# Mutations in a minibinder against an invasion associated locus B family protein

The target was an invasion associated locus B family protein from Pleomorphomonas.

Target sequence: MKAVALALAGLAALATAARAEDDRIWLGLDYGDGATLVYGMPESDDAPIAFVCELPGRELILDVSLGEAFEPRAGEVAVTITAPPVKGSVSMAGSVEVSEETGDVILEAKGRLTPALSSMLSKGRELTIALGKEKRTFPLTGAKDGMRPFASACGEPS

Starting binder sequence: MALKILSKKIRNKPVPATFNIDGEDYDDATAIIEKDEDDGKDALVIRYEDEDGNPAEIKFKVRQ

A model of the two together, with the target as the first chain:
Amino acid sequence: MKAVALALAGLAALATAARAEDDRIWLGLDYGDGATLVYGMPESDDAPIAFVCELPGRELILDVSLGEAFEPRAGEVAVTITAPPVKGSVSMAGSVEVSEETGDVILEAKGRLTPALSSMLSKGRELTIALGKEKRTFPLTGAKDGMRPFASACGEPS
Amino acid sequence: MALKILSKKIRNKPVPATFNIDGEDYDDATAIIEKDEDDGKDALVIRYEDEDGNPAEIKFKVRQ
Repeated sequence: MKAVALALAGLAALATAARAEDDRIWLGLDYGDGATLVYGMPESDDAPIAFVCELPGRELILDVSLGEAFEPRAGEVAVTITAPPVKGSVSMAGSVEVSEETGDVILEAKGRLTPALSSMLSKGRELTIALGKEKRTFPLTGAKDGMRPFASACGEPS
Repeated sequence: MALKILSKKIRNKPVPATFNIDGEDYDDATAIIEKDEDDGKDALVIRYEDEDGNPAEIKFKVRQ
């Protein structure tokens, strides 16, 4: 009965309404030939931000939903990533794509899972993705635990 | 489309996986991209054993 009592106490602590504005969760997955770190609603297509890497090359791809109302842009865009209280920023080159199936407008950026970016995802409170004047911000609650499978597969050496 | 890239690697063939969701680690899971019968869209499906030892699964629909 000890494990049941501890589980009930743990569930009560985890039942805080910290995510009252959305029910999205972070998931980290290592599937051998690659890995993903995604923030989304299970059982839906609502995943506004995801990181994927492909092995063995460790190319990192970041996709961020900008919304159907976002005006598409041609050409390459500069993407800036920050995550206070972690200091500094990470830059990536990206493009804006339109999903033919949903009409959603997606920022897709490519790069590497550098030690700086790993630190942001593991220690940051809130992740901000910026392109020009546009910003998208995501809570990082739970992301550090998802980094265990993700960074194990995808992390760049220092 | 980050999950779109996943569909090329694990479509219709389950692979061993480890994952963490909402703070919980699972190391005996499988992952697959398969077509959802209800809407015809691809889904990332993760199958695992829950904390009680029962079969469980989580799906994320794949944007195309």

All structures and outcomes here are model-based predictions, and none has been tested experimentally.

Design 1. F19W enlarged a phenylalanine in the binder's first strand that lay against target L27 and L29. Computationally, the binder carrying it bound far less favorably than the starting design, which remained the baseline. The tryptophan touched target I25 and L27 but not L29, and binder I21 lost L27. The larger ring probably fitted this hydrophobic sheet surface poorly.

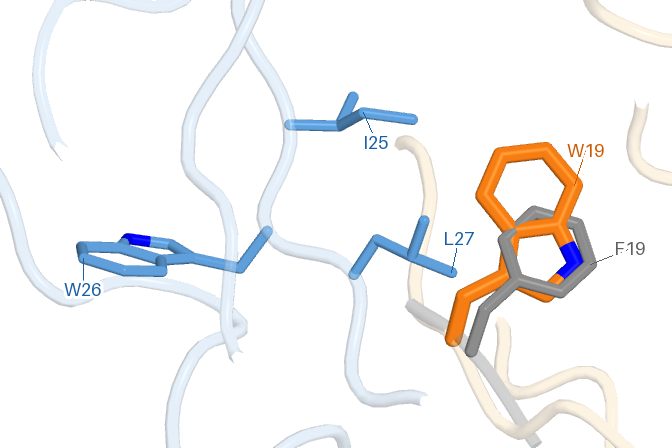
F19W near target I25, W26 and L27, with the old side chain gray, the new one orange and target residues blue. The close-ups each come from a single predicted structure, whose polar contacts are dashed; the description keeps to bonds found in a majority of the models.

Design 2. K41N replaced a lysine in the binder's fourth strand that only grazed target D45. In silico, the variant's affinity was on par with the baseline, and it was not kept. The asparagine made no lasting target contact, so little seemed to depend on this lysine.

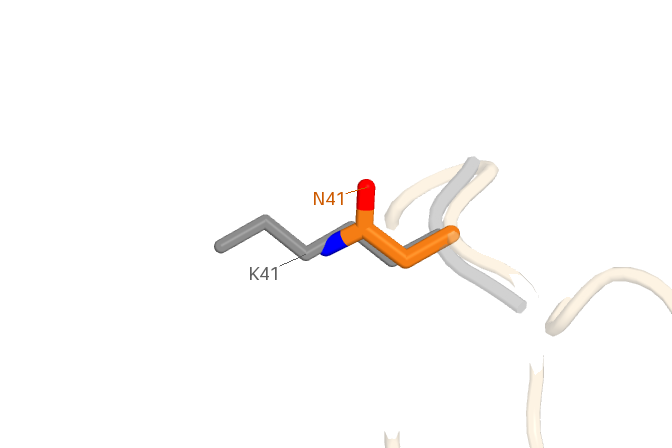
K41N, with no target residue near enough to be drawn.

Design 3. I5R changed an isoleucine in the binder's helix that rested on target E54 and I61. Predicted target binding was enhanced, and this became the baseline. The arginine kept the I61 contact and formed a salt bridge with target E108, despite the positive target K110 nearby. Its long aliphatic stem and charged tip plausibly suited a hydrophobic spot ringed by acids.

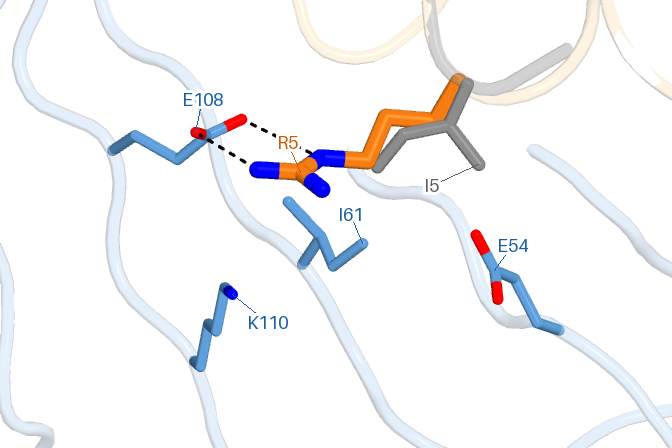
I5R with target E54, I61, E108 and K110.

Design 4. N20M, K41E and Q64N came together. Binder N20 had a backbone hydrogen bond to target G28 and touched D145, G146 and P149; in this baseline binder K41 paired with target D45, and binder Q64 touched target E101. The variant was computed to bind unfavorably compared with the baseline and was dropped. M20 lay on the target's helix without the G28 bond, E41 lost the salt bridge, and N64 still reached E101. Weaker strand pairing may have contributed, though no mutation was isolated.

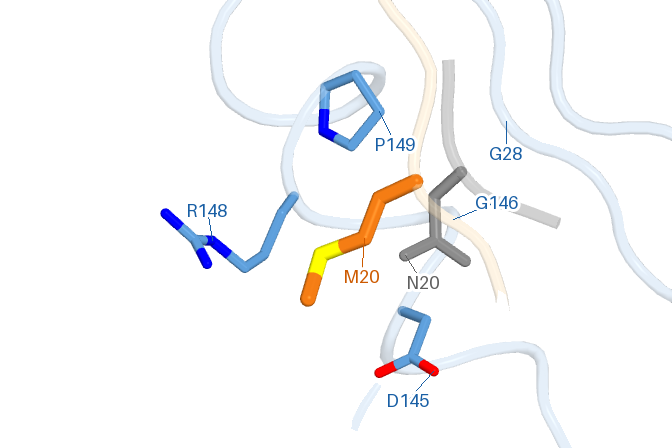
N20M with target G28, D145, G146, R148 and P149.

Design 5. L3Q, R5H and F19W altered the binder's light contact with target T36 and V52, its bridge to E108, and its packing on L27 and L29, respectively. Modelled affinity declined sharply relative to the baseline, which stood. Q3 grazed target V38, and H5 offered E108 a hydrogen bond in place of the salt bridge. W19 kept both leucines, but binder I21 again lost target L27. Given design 1, the tryptophan was the leading suspect.

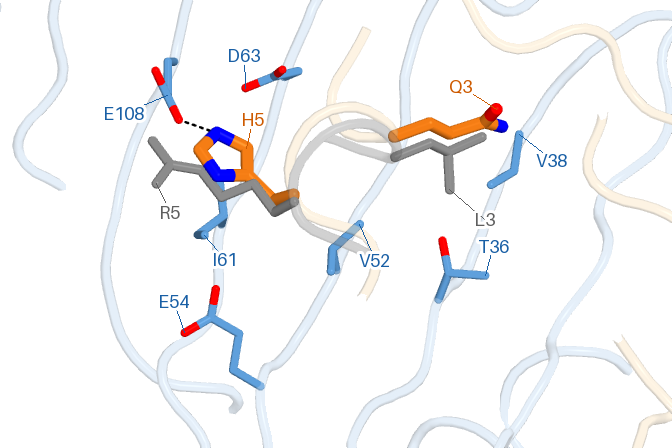
R5H and L3Q with target T36, V38, V52, I61 and E108.

Design 6. K4E and S7W changed binder helix residues with no regular target partner, while D25V removed a salt bridge to target R148. Predicted binding was preserved, and the baseline was unchanged. The binder shifted: V25 settled against target D145, E4 sat near the like-charged target E101, and W7 found no partner. The bridge from position 25 looked dispensable, although gains and losses may have cancelled.

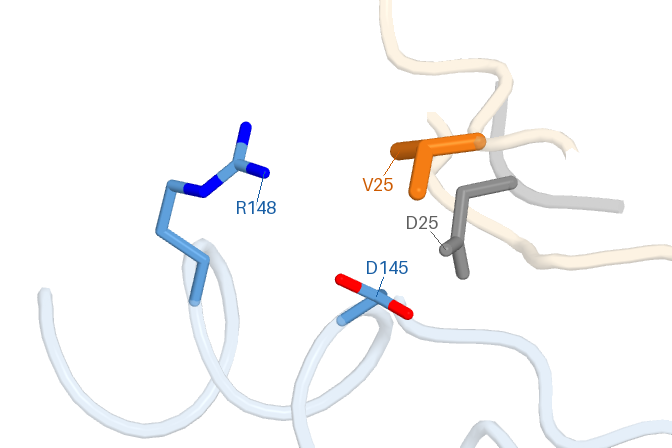
D25V with target D145 and R148, the old binder overlaid on the new pose.

Design 7. V15Q, E49Y and E57M were combined. Binder V15 touched target Y31, binder E49 had no partner, and binder E57 just reached target E43. Computationally, this binder bound comparably to the baseline and was not adopted. Q15 still lay against Y31, while Y49 and M57 stayed clear of the target, consistent with little change at the interface.

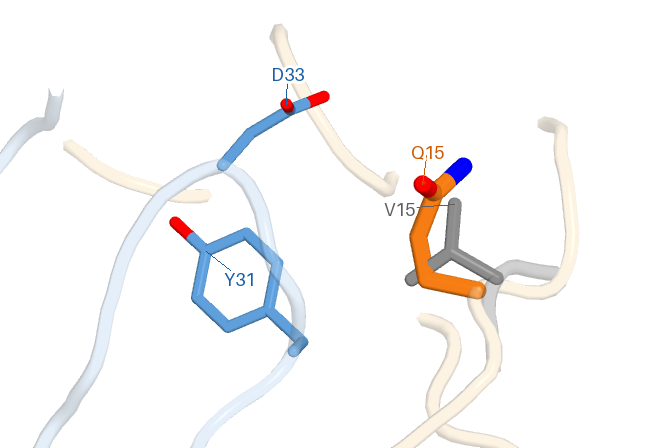
V15Q with target Y31 and D33.

Design 8. I21D put a charge at a binder position that had packed against target I25 and L27. In silico, affinity was on par with the baseline, which was retained. The aspartate hardly reached I25, but the binder moved, bringing its L3 onto target V38, its L6 onto target L29 and its R5 into a salt bridge with target D63. These gains in the helix may have offset the lost packing.

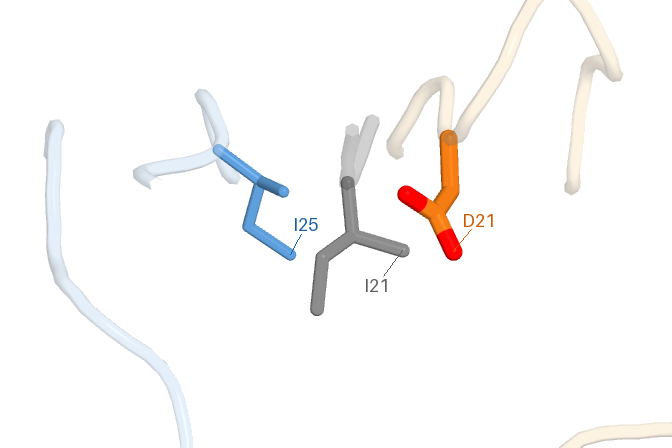
I21D with target I25, the old binder overlaid on the new pose.

Design 9. K9Q, V15E and F19Y were tried together. Binder K9 and V15 both touched target Y31, K9 also bonded to the backbone of target L55, and binder F19 covered target L27 and L29. Predicted binding was greatly diminished, and the design was discarded. Q9 hydrogen-bonded to target Y31 and E54, E15 lost contact, and Y19 kept only L29. A hydroxyl may have been unwelcome among the leucines, but the other mutations could share the blame.

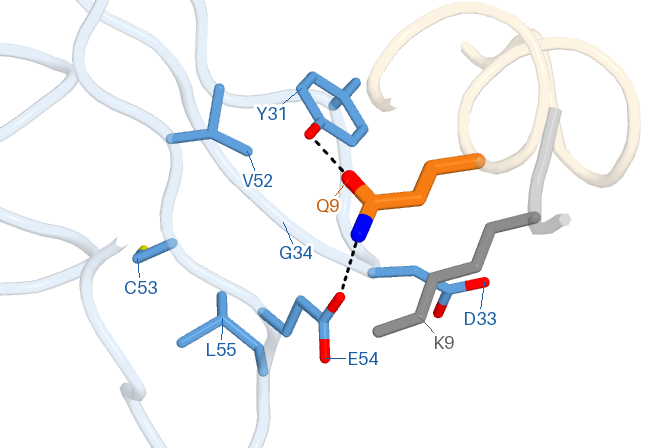
K9Q with target Y31, D33, E54 and L55.

Design 10. I46V shortened a side chain in the binder's fourth strand that touched target L27 and L29. The binder carrying it was computed to bind less favorably than the baseline, which stayed. The valine reached only L29, and binder I21 also lost L27. In this setting, removing a methyl group probably left L27 poorly covered.

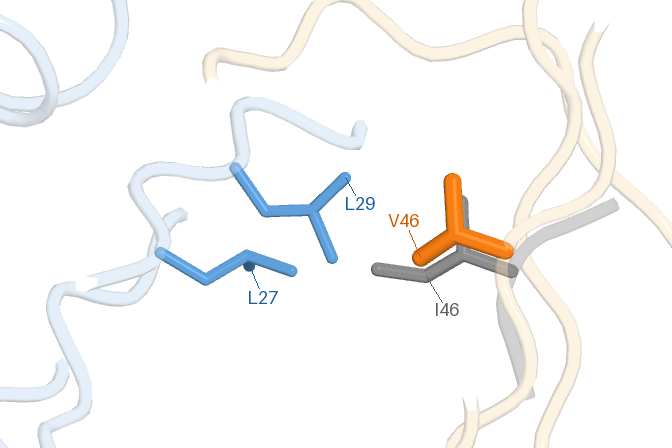
I46V with target L27 and L29.

Design 11. I21D, D25V and I46V were then combined, changing the binder residues that met target I25 and L27, R148, and L27 and L29, respectively. Modelled affinity improved over the baseline, and all three were carried forward. The binder shifted, placing V46 on target L27 and V25 on target D145, with D21 only brushing target I25. Binder L3 gained target V38, and binder R5 gained a salt bridge to target D63. None of these mutations had helped in earlier designs, so the gain probably came from their jointly suiting the new position.

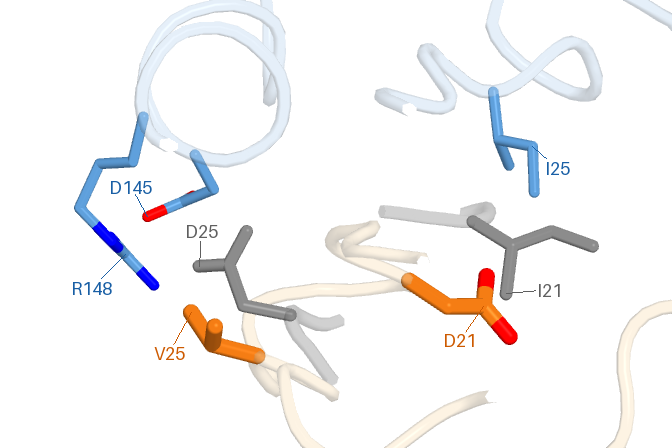
I21D and D25V with target I25, D145 and R148, the old binder overlaid on the new pose.

Design 12. L6N, K59N and F60M followed. Binder L6 lay on target L29 and Y31, binder K59 bonded through the backbone to target E43, and binder F60 nestled among target I25, L27, G40, M41 and P42. Predicted binding was diminished, leaving design 11 as the baseline. N59 kept the bonds, but N6 lost L29 while hydrogen-bonding to target T36, and M60 touched only G40. Lost hydrophobic packing was the likely cost.

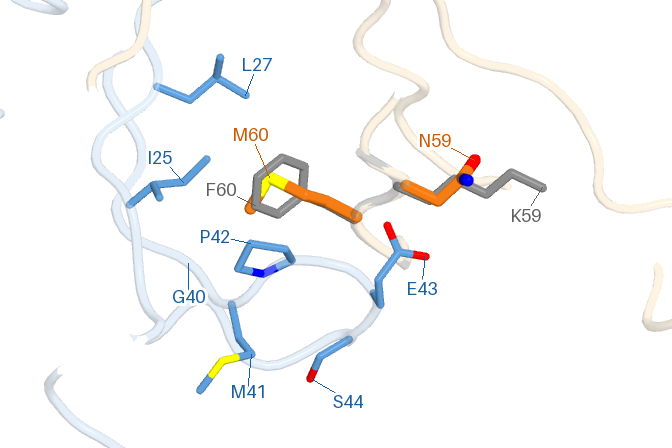
F60M and K59N with target I25, L27, G40, M41, P42 and E43.

Design 13. L3Y, P16M and E57H changed binder residues that, respectively, touched target V38 and A47, paired with the backbone of D30, and grazed E43. Computationally, the variant bound far less favorably than the baseline and was dropped. Y3 kept only V38, M16 added target P149, and H57 hydrogen-bonded to E43, while binder R5 lost its bridge to target D63. The bulky tyrosine may have displaced the helix, or losing proline may have loosened the first strand.

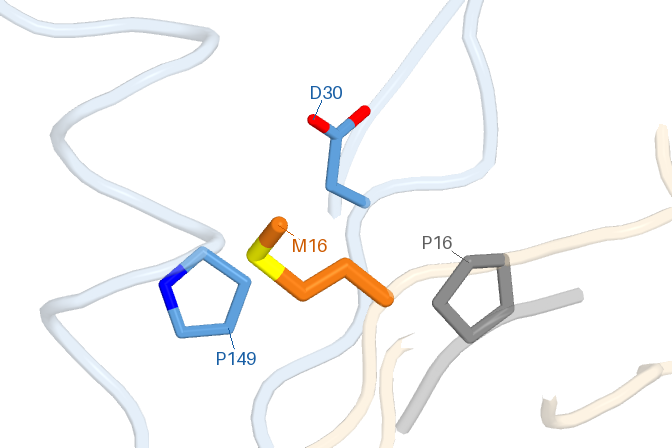
P16M with target D30 and P149.

Design 14. S7W, now alone, replaced a binder serine with no stable target contact. In silico, affinity declined relative to the baseline, which was kept. The tryptophan also found no partner, while binder M1 lost target S65 and binder K13 lost its bond to the target Y31 backbone. The contacts gave no direct explanation, and the same mutation had been tolerated in the combination of design 6.

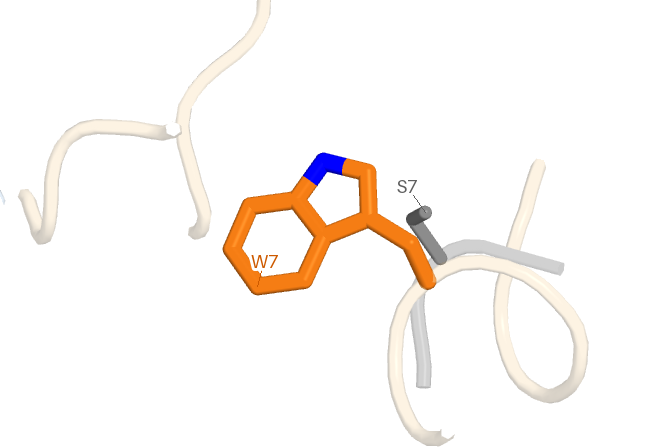
S7W, with no target residue close enough to be shown.

Design 15. R63F replaced an arginine in the binder's tail that touched target T102 and formed salt bridges with D45 and D104. Predicted binding was diminished, and the baseline held. The phenylalanine still lay against D45 and T102 but could not pair with the acids, suggesting that charge was what mattered here.

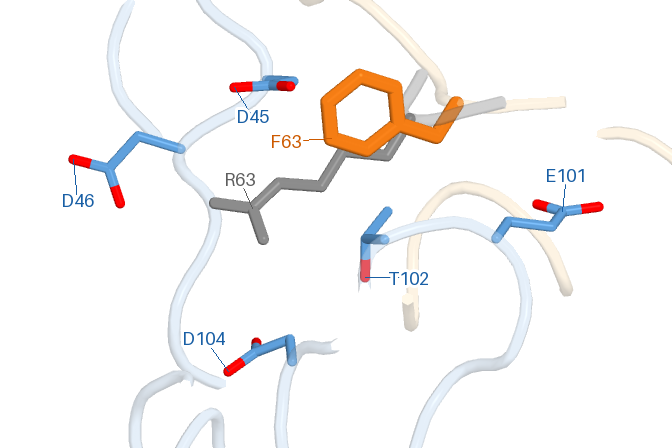
R63F with target D45, D46, E101, T102 and D104.

Design 16. L3E, N20Q and A31N were combined. Binder L3 sat on target V38 and A47, binder N20 touched target G142 and hydrogen-bonded to D145, and binder A31 skimmed target L29. The variant was computed to bind far less favorably than the baseline and was discarded. The model could not place it reliably, so new contacts were unknown. Putting polar groups beside V38 and L29 was one plausible cause.

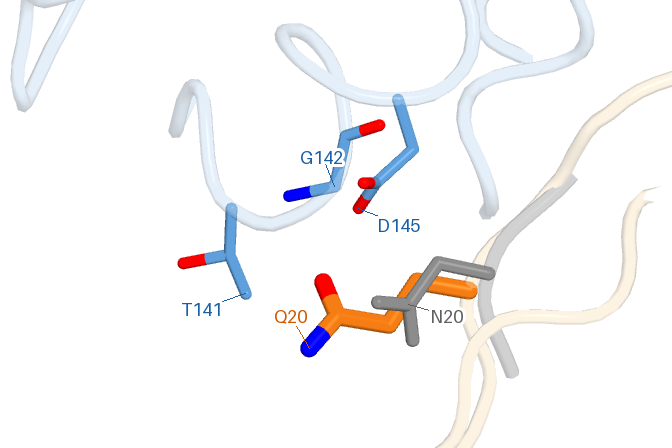
N20Q with target T141, G142 and D145.

Design 17. M1D, K9Q and K35P came next. Binder M1 touched target P48 and S65, binder K9 lay on target Y31 and paired with E54, and binder K35 had no partner. Modelled affinity was on par with the baseline, which was not replaced. D1 touched target I106 near the like-charged D63, Q9 kept Y31, and P35 made no contact. Binder R5 swapped target D63 for E54, perhaps making up for the lysine's lost bridge.

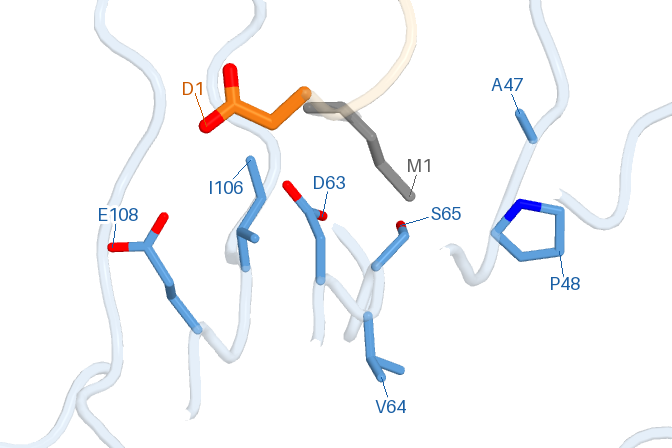
M1D with target P48, D63, S65 and I106.

Design 18. I10Y, V25Q and F60K altered the binder residues lying on target Y31, on D145 and in the hollow between I25 and P42, respectively. Predicted binding was greatly diminished, and the baseline stayed. Y10 hydrogen-bonded to target D33, Q25 to the D145 backbone, and K60 to the backbone of target M41, S44 and D46. These polar bonds probably could not repay the loss of the phenylalanine's packing.

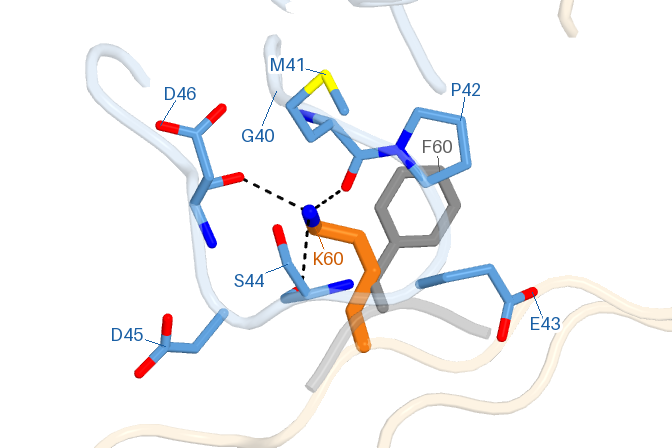
F60K with target G40, M41, P42, S44 and D46.

Design 19. T18Y, L44R and F60Y were made together. Binder T18 paired with the target G28 backbone and touched D145 and P149, binder L44 lay on target L29, and binder F60 filled its hollow. Computationally, this binder bound far less favorably than the baseline and was not kept. No trustworthy pose emerged. Crowding at position 18, a charge beside L29 or a buried hydroxyl at position 60 could each have contributed.

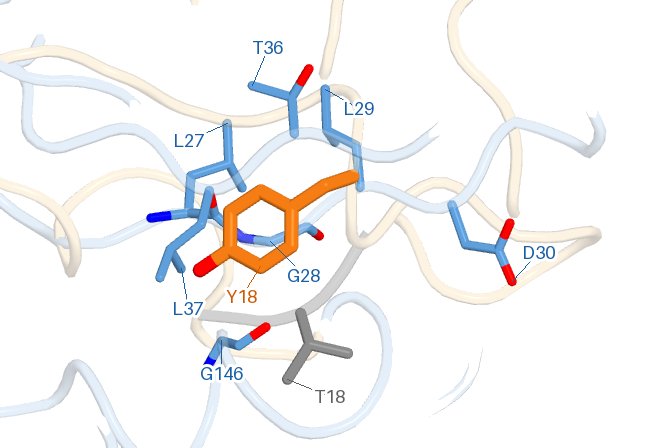
T18Y with target L27, G28, L29 and D30, the variant overlaid on the baseline pose.

The best overall was design 11, carrying I5R, I21D, D25V and I46V. It was predicted to bind far better than the starting design, with a confidently modelled interface.

Final binder sequence: MALKRLSKKIRNKPVPATFNDDGEVYDDATAIIEKDEDDGKDALVVRYEDEDGNPAEIKFKVRQ

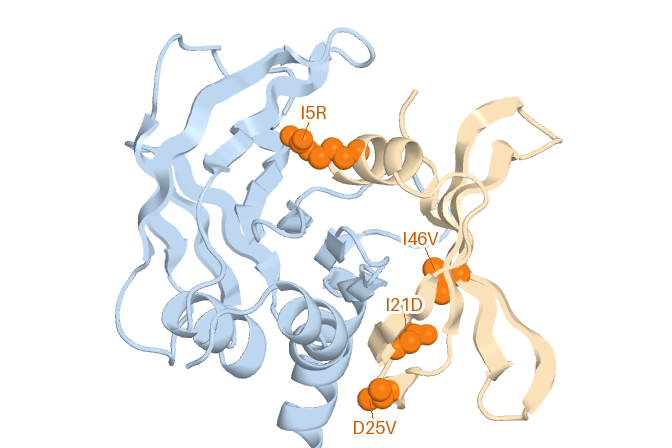
The final complex, with the target pale blue, the binder pale orange and the side chains that differ from the start as orange spheres.

For this target, the predictions favored backbone pairing on either side of a hydrophobic center. Binder P16 and T18 paired with target D30 and G28, partners held at the start by T18 and N20, while binder K59 and K61 paired with target E43 and S44. Between them, binder F19, L44, V46 and F60 covered target I25, L27, L29 and the G40 to P42 stretch. Phenylalanine was preferred at positions 19 and 60: every design replacing either fared worse, although only F19W was tried alone. Valine at 46 was favored only alongside D21 and V25.

Around that center, the models favored aliphatic side chains at binder positions 3 and 6, against target V38, L29 and Y31, though the evidence came from combined mutations. They also favored arginine at binder position 5, facing target D63 and E108, and at 63, facing target D45 and D104. Binder positions 1, 9 and 41 tolerated some substitutions. The predictions argued against extra bulk or polar groups in the hydrophobic center, trading packing for hydrogen bonds, giving up either arginine, and adding a large aromatic where it had no partner.